# Designing a minibinder against a MoaD family protein

The target is a MoaD family protein from Halobacteroidaceae, possibly one domain of a longer chain.

Target sequence: MKVKLLATLRDITDCKEVCLEASNINQVIDELIAEYGSAMENKLLDDKEVRESLTILVNGRNILYLDGLETELKTKDVVTIFPRVAGG

Starting binder, a 90-residue minibinder: QNELEAVMSQENPELFLSYAGRQSIRIVRAAERNGKDIRKGERLIQRAVDVADELEDAIKAKDKKEQKKLYRELARIFRKLEKELEKLEQ

The two are predicted to dock like this:
Amino acid sequence: MKVKLLATLRDITDCKEVCLEASNINQVIDELIAEYGSAMENKLLDDKEVRESLTILVNGRNILYLDGLETELKTKDVVTIFPRVAGG
Amino acid sequence: QNELEAVMSQENPELFLSYAGRQSIRIVRAAERNGKDIRKGERLIQRAVDVADELEDAIKAKDKKEQKKLYRELARIFRKLEKELEKLEQ
Repeated sequence: MKVKLLATLRDITDCKEVCLEASNINQVIDELIAEYGSAMENKLLDDKEVRESLTILVNGRNILYLDGLETELKTKDVVTIFPRVAGG
Repeated sequence: QNELEAVMSQENPELFLSYAGRQSIRIVRAAERNGKDIRKGERLIQRAVDVADELEDAIKAKDKKEQKKLYRELARIFRKLEKELEKLEQ
């Protein structure tokens, strides 16, 4: 599927989207960290947990309305990830 | 509302994304409360994040015409989103 990394996440990848094969959001997170290393880990994780400040959408739907990090993904899905800035 | 006006006046794609993120949580809460159809809200959120990303591209390209066009489109999307959220929350 396509994973769109926006805002400061885009600075790490130097591109706006990547293609991954993952069955759920947890695997997307794992593969991003494996590909981009500790810089990505620092942006996605706080104390080994996925940051609550991340917005994660599947086809425009917040994963909080789905199964959270266990949300299953299909090949045609578009995942969008971006951090919330402080105060806003 | 005042929050939307404040966010738009900053003309900053990261603040636009954060605003969209907060509205996506409001949509989840509305769905949990009353089960209304949230698909229009979700489409508006996805379009807003895509336009904010295009705006960042236009800024990097120093394309002032495109920046103005995208800023106006994003403002329109966010106003539609606010109206949709008011409907969903009632």

The site on the target includes a hydrophobic patch at Leu6 and Phe82, charged residues at Lys4, Arg10, Asp11 and Lys16, a loop from Asn59 to Tyr65, and the tail around Val85. The binder faces it with its second and third helices.

Every structure and binding outcome here is a prediction, with no experimental measurement behind it. Each mutant is made from the best design so far, the current lead, and compared with it. Substituted residues belong to the binder, and the partners they touch belong to the target.

## 1. Asp57 to Ser

Asp57, on helix 3, forms salt bridges with the target's Arg10 and Lys16. Replacing it with Ser is likely a wash, so the starting design remains the current lead.

Ser57 finds no steady partner, and the binder's Asp53 also loses its bridge to Lys16. These charge pairs may contribute little, perhaps because water competes for them.

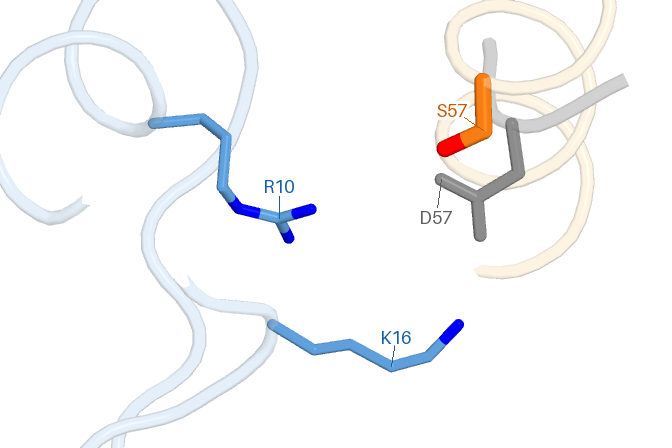
Asp57 to Ser near the target's Arg10 and Lys16, with the old side chain gray, the new one orange and target residues blue. Each close-up shows one of several predicted models, with close polar atoms joined by dashes; some don't hold up in repeat predictions, and the text doesn't count them.

## 2. Ala31 to Met and Glu42 to Gln

Ala31, on helix 2, rests against the target's Tyr65, while Glu42, on helix 3, lies against Gly60 and Arg61 and forms a salt bridge with the latter. The likely effect of the pair is that binding gets weaker, and both are dropped.

Met31 still touches Tyr65, and Gln42 keeps its neighbours but trades the salt bridge for a hydrogen bond. The missing charge is a plausible cause, though the bulkier Met could also matter.

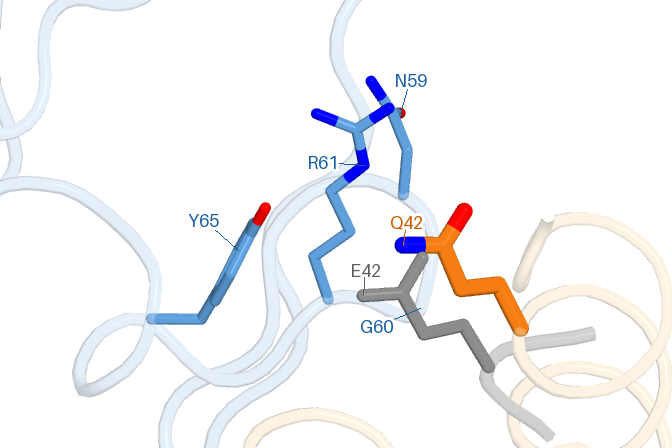
Glu42 to Gln beside the target's Asn59, Gly60, Arg61 and Tyr65.

## 3. Ser18 to Val and Ile25 to Phe

On helix 2, Ser18 touches the target's Arg84 and hydrogen-bonds to the Val85 backbone, while Ile25 only grazes Asn62 and Leu64. The binding outlook for this mutant is likely negative, and the current lead stays.

Val18 contacts Arg84, Val85 and Ala86, Phe25 reaches Thr55, Leu64 and Arg84, and the binder's Glu14 gains a hydrogen bond to the Gly87 backbone. Val has no hydroxyl, however, and the added contact may not repay the bond lost at position 18.

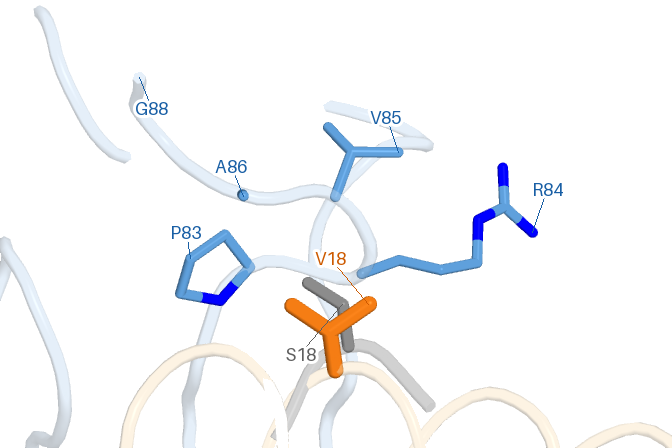
Ser18 to Val along the target's tail, including Arg84, Val85 and Ala86.

## 4. Ile25 to Met and Val49 to Gly

Ile25 lightly touches the target's Asn62 and Leu64, and Val49, on helix 3, sits against Phe82. For this pair, predicted binding is lower, so neither is kept.

Met25 settles against Leu64, but Gly49 leaves Phe82 and merely brushes Leu6. The binder also loses the hydrogen bond from Gln46 to Gly60 and the bridge from Asp53 to Lys16. Gly may both uncover the hydrophobic patch and loosen the helix.

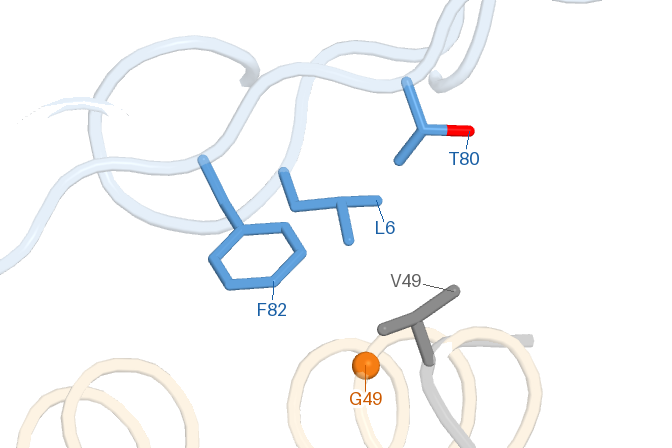
Val49 to Gly opposite the target's Leu6, Thr80 and Phe82.

## 5. Glu14 to Phe and Val28 to Met

On helix 2, Glu14 contacts the target's Ala7 and Val85, and Val28 contacts Asn62, Leu64 and Tyr65. This combination is likely a major setback and is discarded.

The mutant has no reliable predicted placement on the target, so its contacts cannot be read. Either larger side chain might crowd the interface.

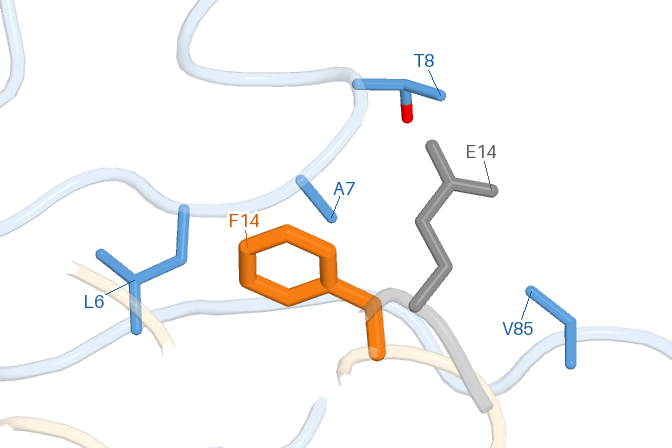
Glu14 to Phe near the target's Ala7 and Val85, with the mutant laid onto the earlier design's pose.

## 6. Ser24 to Tyr and Val49 to Leu

Ser24, on helix 2, hydrogen-bonds to the target's Asn62, and Val49 covers Phe82. The likely effect is that binding gets much weaker, leaving the current lead in place.

Here too, the predicted binding arrangement is uncertain. A Tyr ring may not fit where Ser does, but the longer Leu could share the blame.

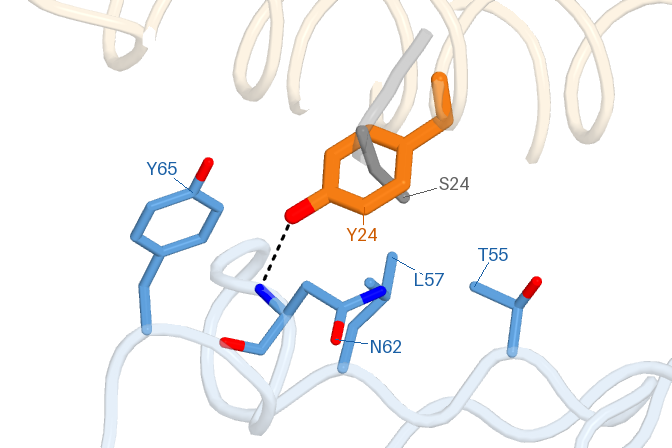
Ser24 to Tyr among the target's Thr55, Leu57, Asn62 and Tyr65.

## 7. Gln46 to Glu and Glu56 to Tyr

On helix 3, Gln46 touches the target's Gly60 and hydrogen-bonds to its backbone, while Glu56 sits near another negative charge, Asp11. The binding outlook is likely positive, and this mutant becomes the current lead.

Glu46 gives up the hydrogen bond and lies against Asn59. Tyr56 contacts Ala7 and hydrogen-bonds to Asp11, and the binder's Lys60 no longer sits near the like-charged Arg10. Relief of charge repulsion is an appealing explanation, but neither substitution is tested alone.

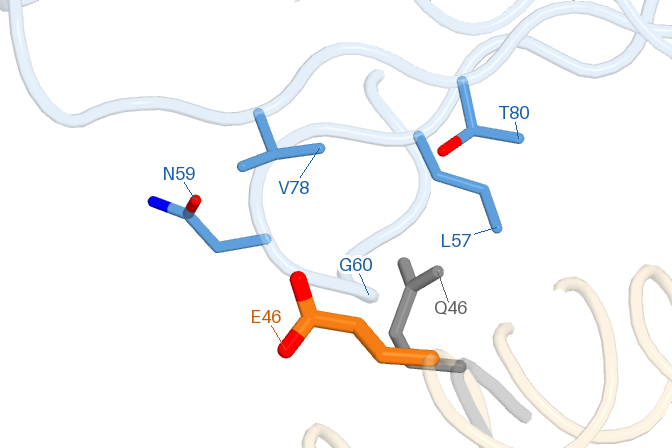
Gln46 to Glu near the target's Asn59, Gly60 and Thr80.

## 8. Ser18 to Ala

Ser18 hydrogen-bonds to the backbone of the target's Val85. With Ala there, binding is predicted to be lower, and Ser stays.

Ala18 only skims Phe82 and Val85, and the binder's Arg22 loses its hydrogen bond to the Gly88 backbone. Since Ala simply lacks the hydroxyl, that group probably helps hold the target's tail, consistent with the Val in mutant 3.

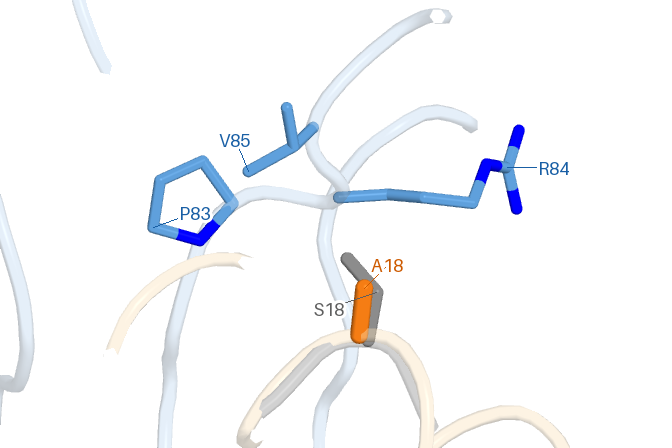
Ser18 to Ala beside the target's Pro83, Arg84 and Val85.

## 9. Ile38 to Glu and Ile45 to His

In the current lead, these helix 3 residues lie against the target's loop, Ile38 on Arg61 and Ile45 on Gly60. Changing both is likely a severe setback, so they are left as they were.

Glu38 gains a salt bridge with Arg61, and His45 touches Leu57. Meanwhile, the binder's Glu42 loses its packing against Arg61 and Glu14 leaves Val85. Replacing two hydrophobic side chains with polar ones may unsettle the fit more than a salt bridge can offset.

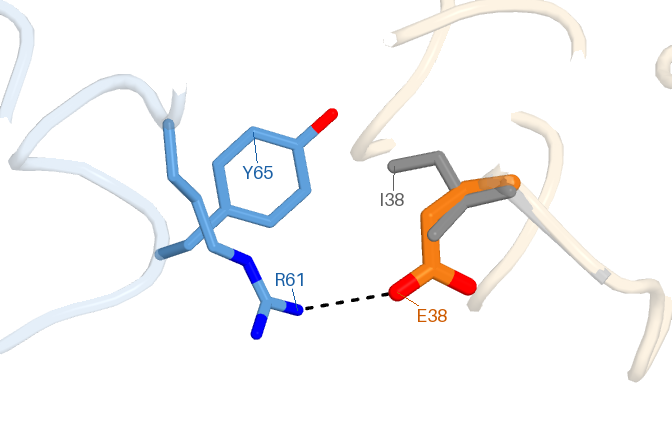
Ile38 to Glu near the target's Arg61 and Tyr65, with the old binder laid onto the new pose.

## 10. Leu17 to Tyr

Leu17, on helix 2, nestles against the target's Leu6 and Phe82. The likely effect of Tyr is that binding gets far weaker, and it is not carried forward.

Tyr17 keeps both partners and adds Ala7, so lost contact does not explain the result. The rigid ring may fit the patch poorly, or its hydroxyl may be costly to bury.

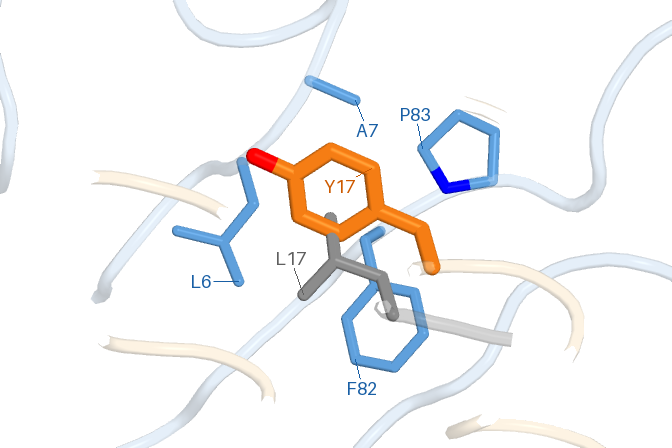
Leu17 to Tyr against the target's Leu6, Ala7 and Phe82.

## 11. Glu14 to Asn

Glu14 lies against the target's Val85. With Asn, the binding outlook is likely negative, and the current lead keeps Glu.

Asn14 still touches Val85, and the binder's Ile25 gains contact with Leu64. The contacts offer no clear explanation, though Asn is shorter, uncharged and less suited to a helix.

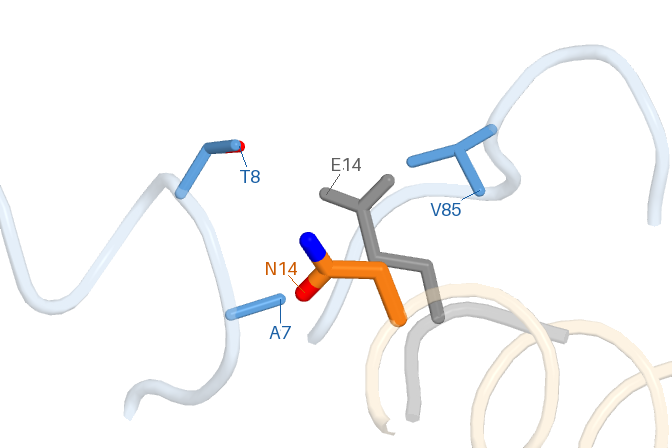
Glu14 to Asn near the target's Ala7, Thr8 and Val85.

## 12. Val28 to Gly

In the current lead, Val28 presses against the target's Arg61 and Tyr65. For Gly, predicted binding is higher, making this mutant the new current lead.

Gly28 hardly touches Tyr65, but other binder residues gain contacts: Ile25 with Leu64, Glu32 with Tyr65 and Val49 with Leu6. Removing the side chain probably lets helix 2 settle closer, which also fits the poor showing of the Met-containing mutant 5.

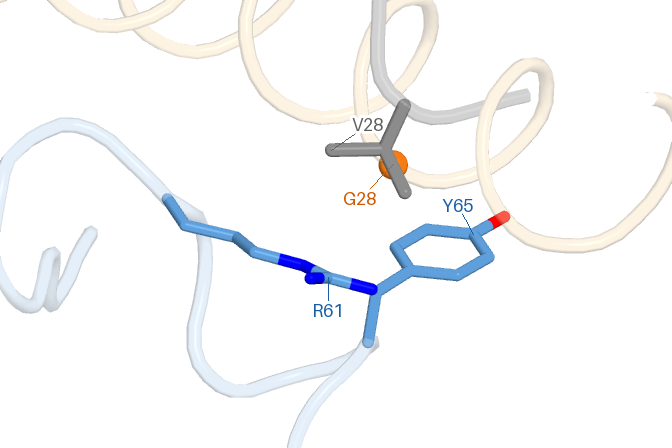
Val28 to Gly opposite the target's Arg61 and Tyr65.

## 13. Gly28 to Pro and Val49 to Ala

Gly28 just brushes the target's Tyr65, while Val49 contacts Leu6 and Phe82. This pair is likely a setback, and the current lead is unchanged.

Pro28 meets Tyr65, Ala49 only grazes Leu6, Thr80 and Phe82, and the binder's Asp53 loses its bridge to Lys16. Pro may distort the helix or refill useful space, while Ala may be too small to cover the patch.

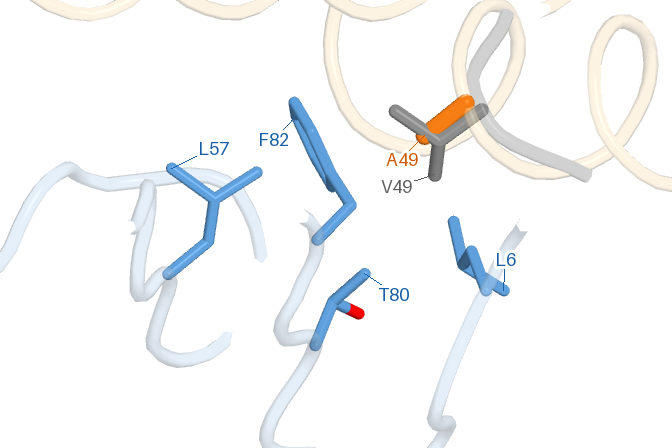
Val49 to Ala facing the target's Leu6, Thr80 and Phe82.

## 14. Ser24 to Lys and Asp53 to Gln

Ser24 hydrogen-bonds to the target's Asn62, while Asp53, on helix 3, touches Leu6 and forms salt bridges with Arg10 and Lys16. The likely effect is that binding gets much weaker, so both are set aside.

No dependable pose emerges. Lys may be too large for position 24, as Tyr may have been, and Gln removes a charge facing two basic residues.

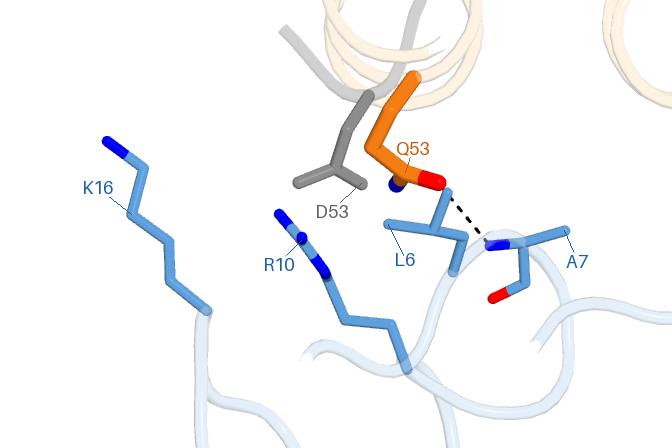
Asp53 to Gln near the target's Leu6, Arg10 and Lys16.

## 15. Ile25 to Leu and Ile38 to Pro

Ile25 now rests on the target's Leu64 and Tyr65, and Ile38 on Arg61. The binding outlook is likely positive, and both substitutions enter the current lead.

Leu25 spans Asn62, Leu64 and Tyr65, while Pro38 has only slight contact with Arg61. Leu branches farther from the backbone than Ile and may match the loop better, although the gain could also come from Pro.

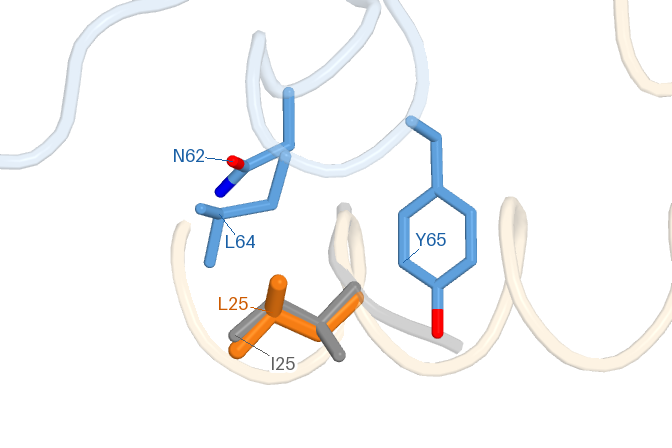
Ile25 to Leu against the target's Asn62, Leu64 and Tyr65.

## 16. Glu14 to Gln and Arg29 to Pro

On helix 2, Glu14 touches the target's Val85 and Arg29 touches Tyr65. For this pair, expected binding is lower, and neither is adopted.

Gln14 adds Ala7 and Pro29 still meets Tyr65, but the binder's Leu25 and Glu32 both lose that ring. Pro cannot donate a helical backbone hydrogen bond and may bend this stretch, though the lost charge at position 14 could contribute.

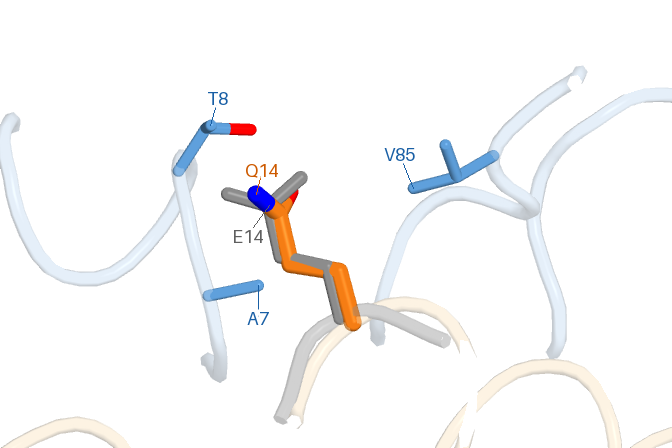
Glu14 to Gln beside the target's Ala7, Thr8 and Val85.

## 17. Glu14 to Asp and Leu17 to Phe

Glu14 contacts the target's Val85, and Leu17 contacts Leu6 and Phe82. Together, these substitutions are likely a setback, so the current lead stands.

Asp14 keeps Val85, and Phe17 adds Ala7 just as Tyr did. An aromatic ring may suit this patch less well than Leu even without a hydroxyl, but the shorter Asp could also be responsible.

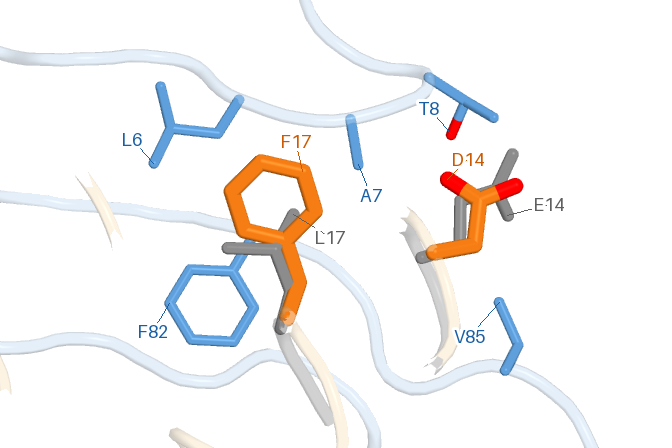
Leu17 to Phe and Glu14 to Asp near the target's Leu6, Ala7, Phe82 and Val85.

## The final design

The best design is mutant 15, which carries Ile25 to Leu, Val28 to Gly, Ile38 to Pro, Gln46 to Glu and Glu56 to Tyr. It is predicted to bind far better than the starting design, with a confidently modelled interface.

Final sequence: QNELEAVMSQENPELFLSYAGRQSLRIGRAAERNGKDPRKGERLIERAVDVADELYDAIKAKDKKEQKKLYRELARIFRKLEKELEKLEQ

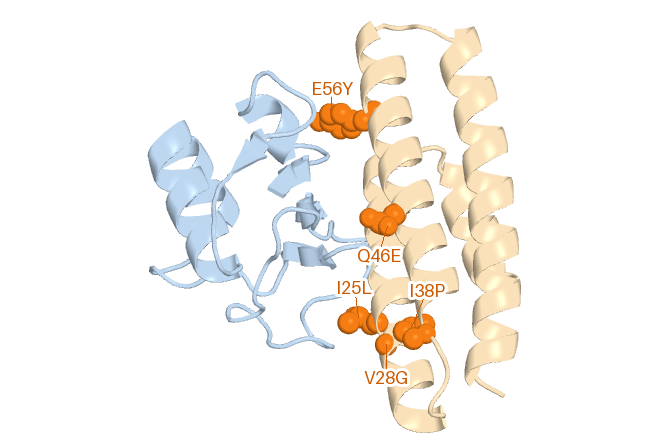
The final complex, with the target pale blue, the binder pale orange and side chains that differ from the start as orange spheres.

## What this target wants from a binder

Over the target's Leu6 and Phe82, the predictions favor medium-sized aliphatic side chains, the binder's Leu17 and Val49. Along the target's tail, they favor the hydroxyl of Ser18 for the Val85 backbone, with Glu14 nearby. Against the target's loop, they favor a small polar Ser24 for Asn62, Leu25 across Leu64 and Tyr65, and Gly at position 28 to leave room.

The favored design also places acidic binder residues opposite basic target ones: Glu42 at Arg61, Asp50 at Lys4, and Asp53 at Arg10 and Lys16, although Asp57 appears dispensable. The target's Asp11 meets a hydrogen bond from Tyr56 and a salt bridge from Lys60.

The predictions argue against aromatic rings at binder position 17, losing the hydroxyl at 18 and bulk at 28. More tentatively, because the evidence comes from paired substitutions, they disfavor large residues at 24, resizing Val49, Pro within helix 2 and a negative charge facing Asp11. Throughout, they favor a good fit over simply adding contacts.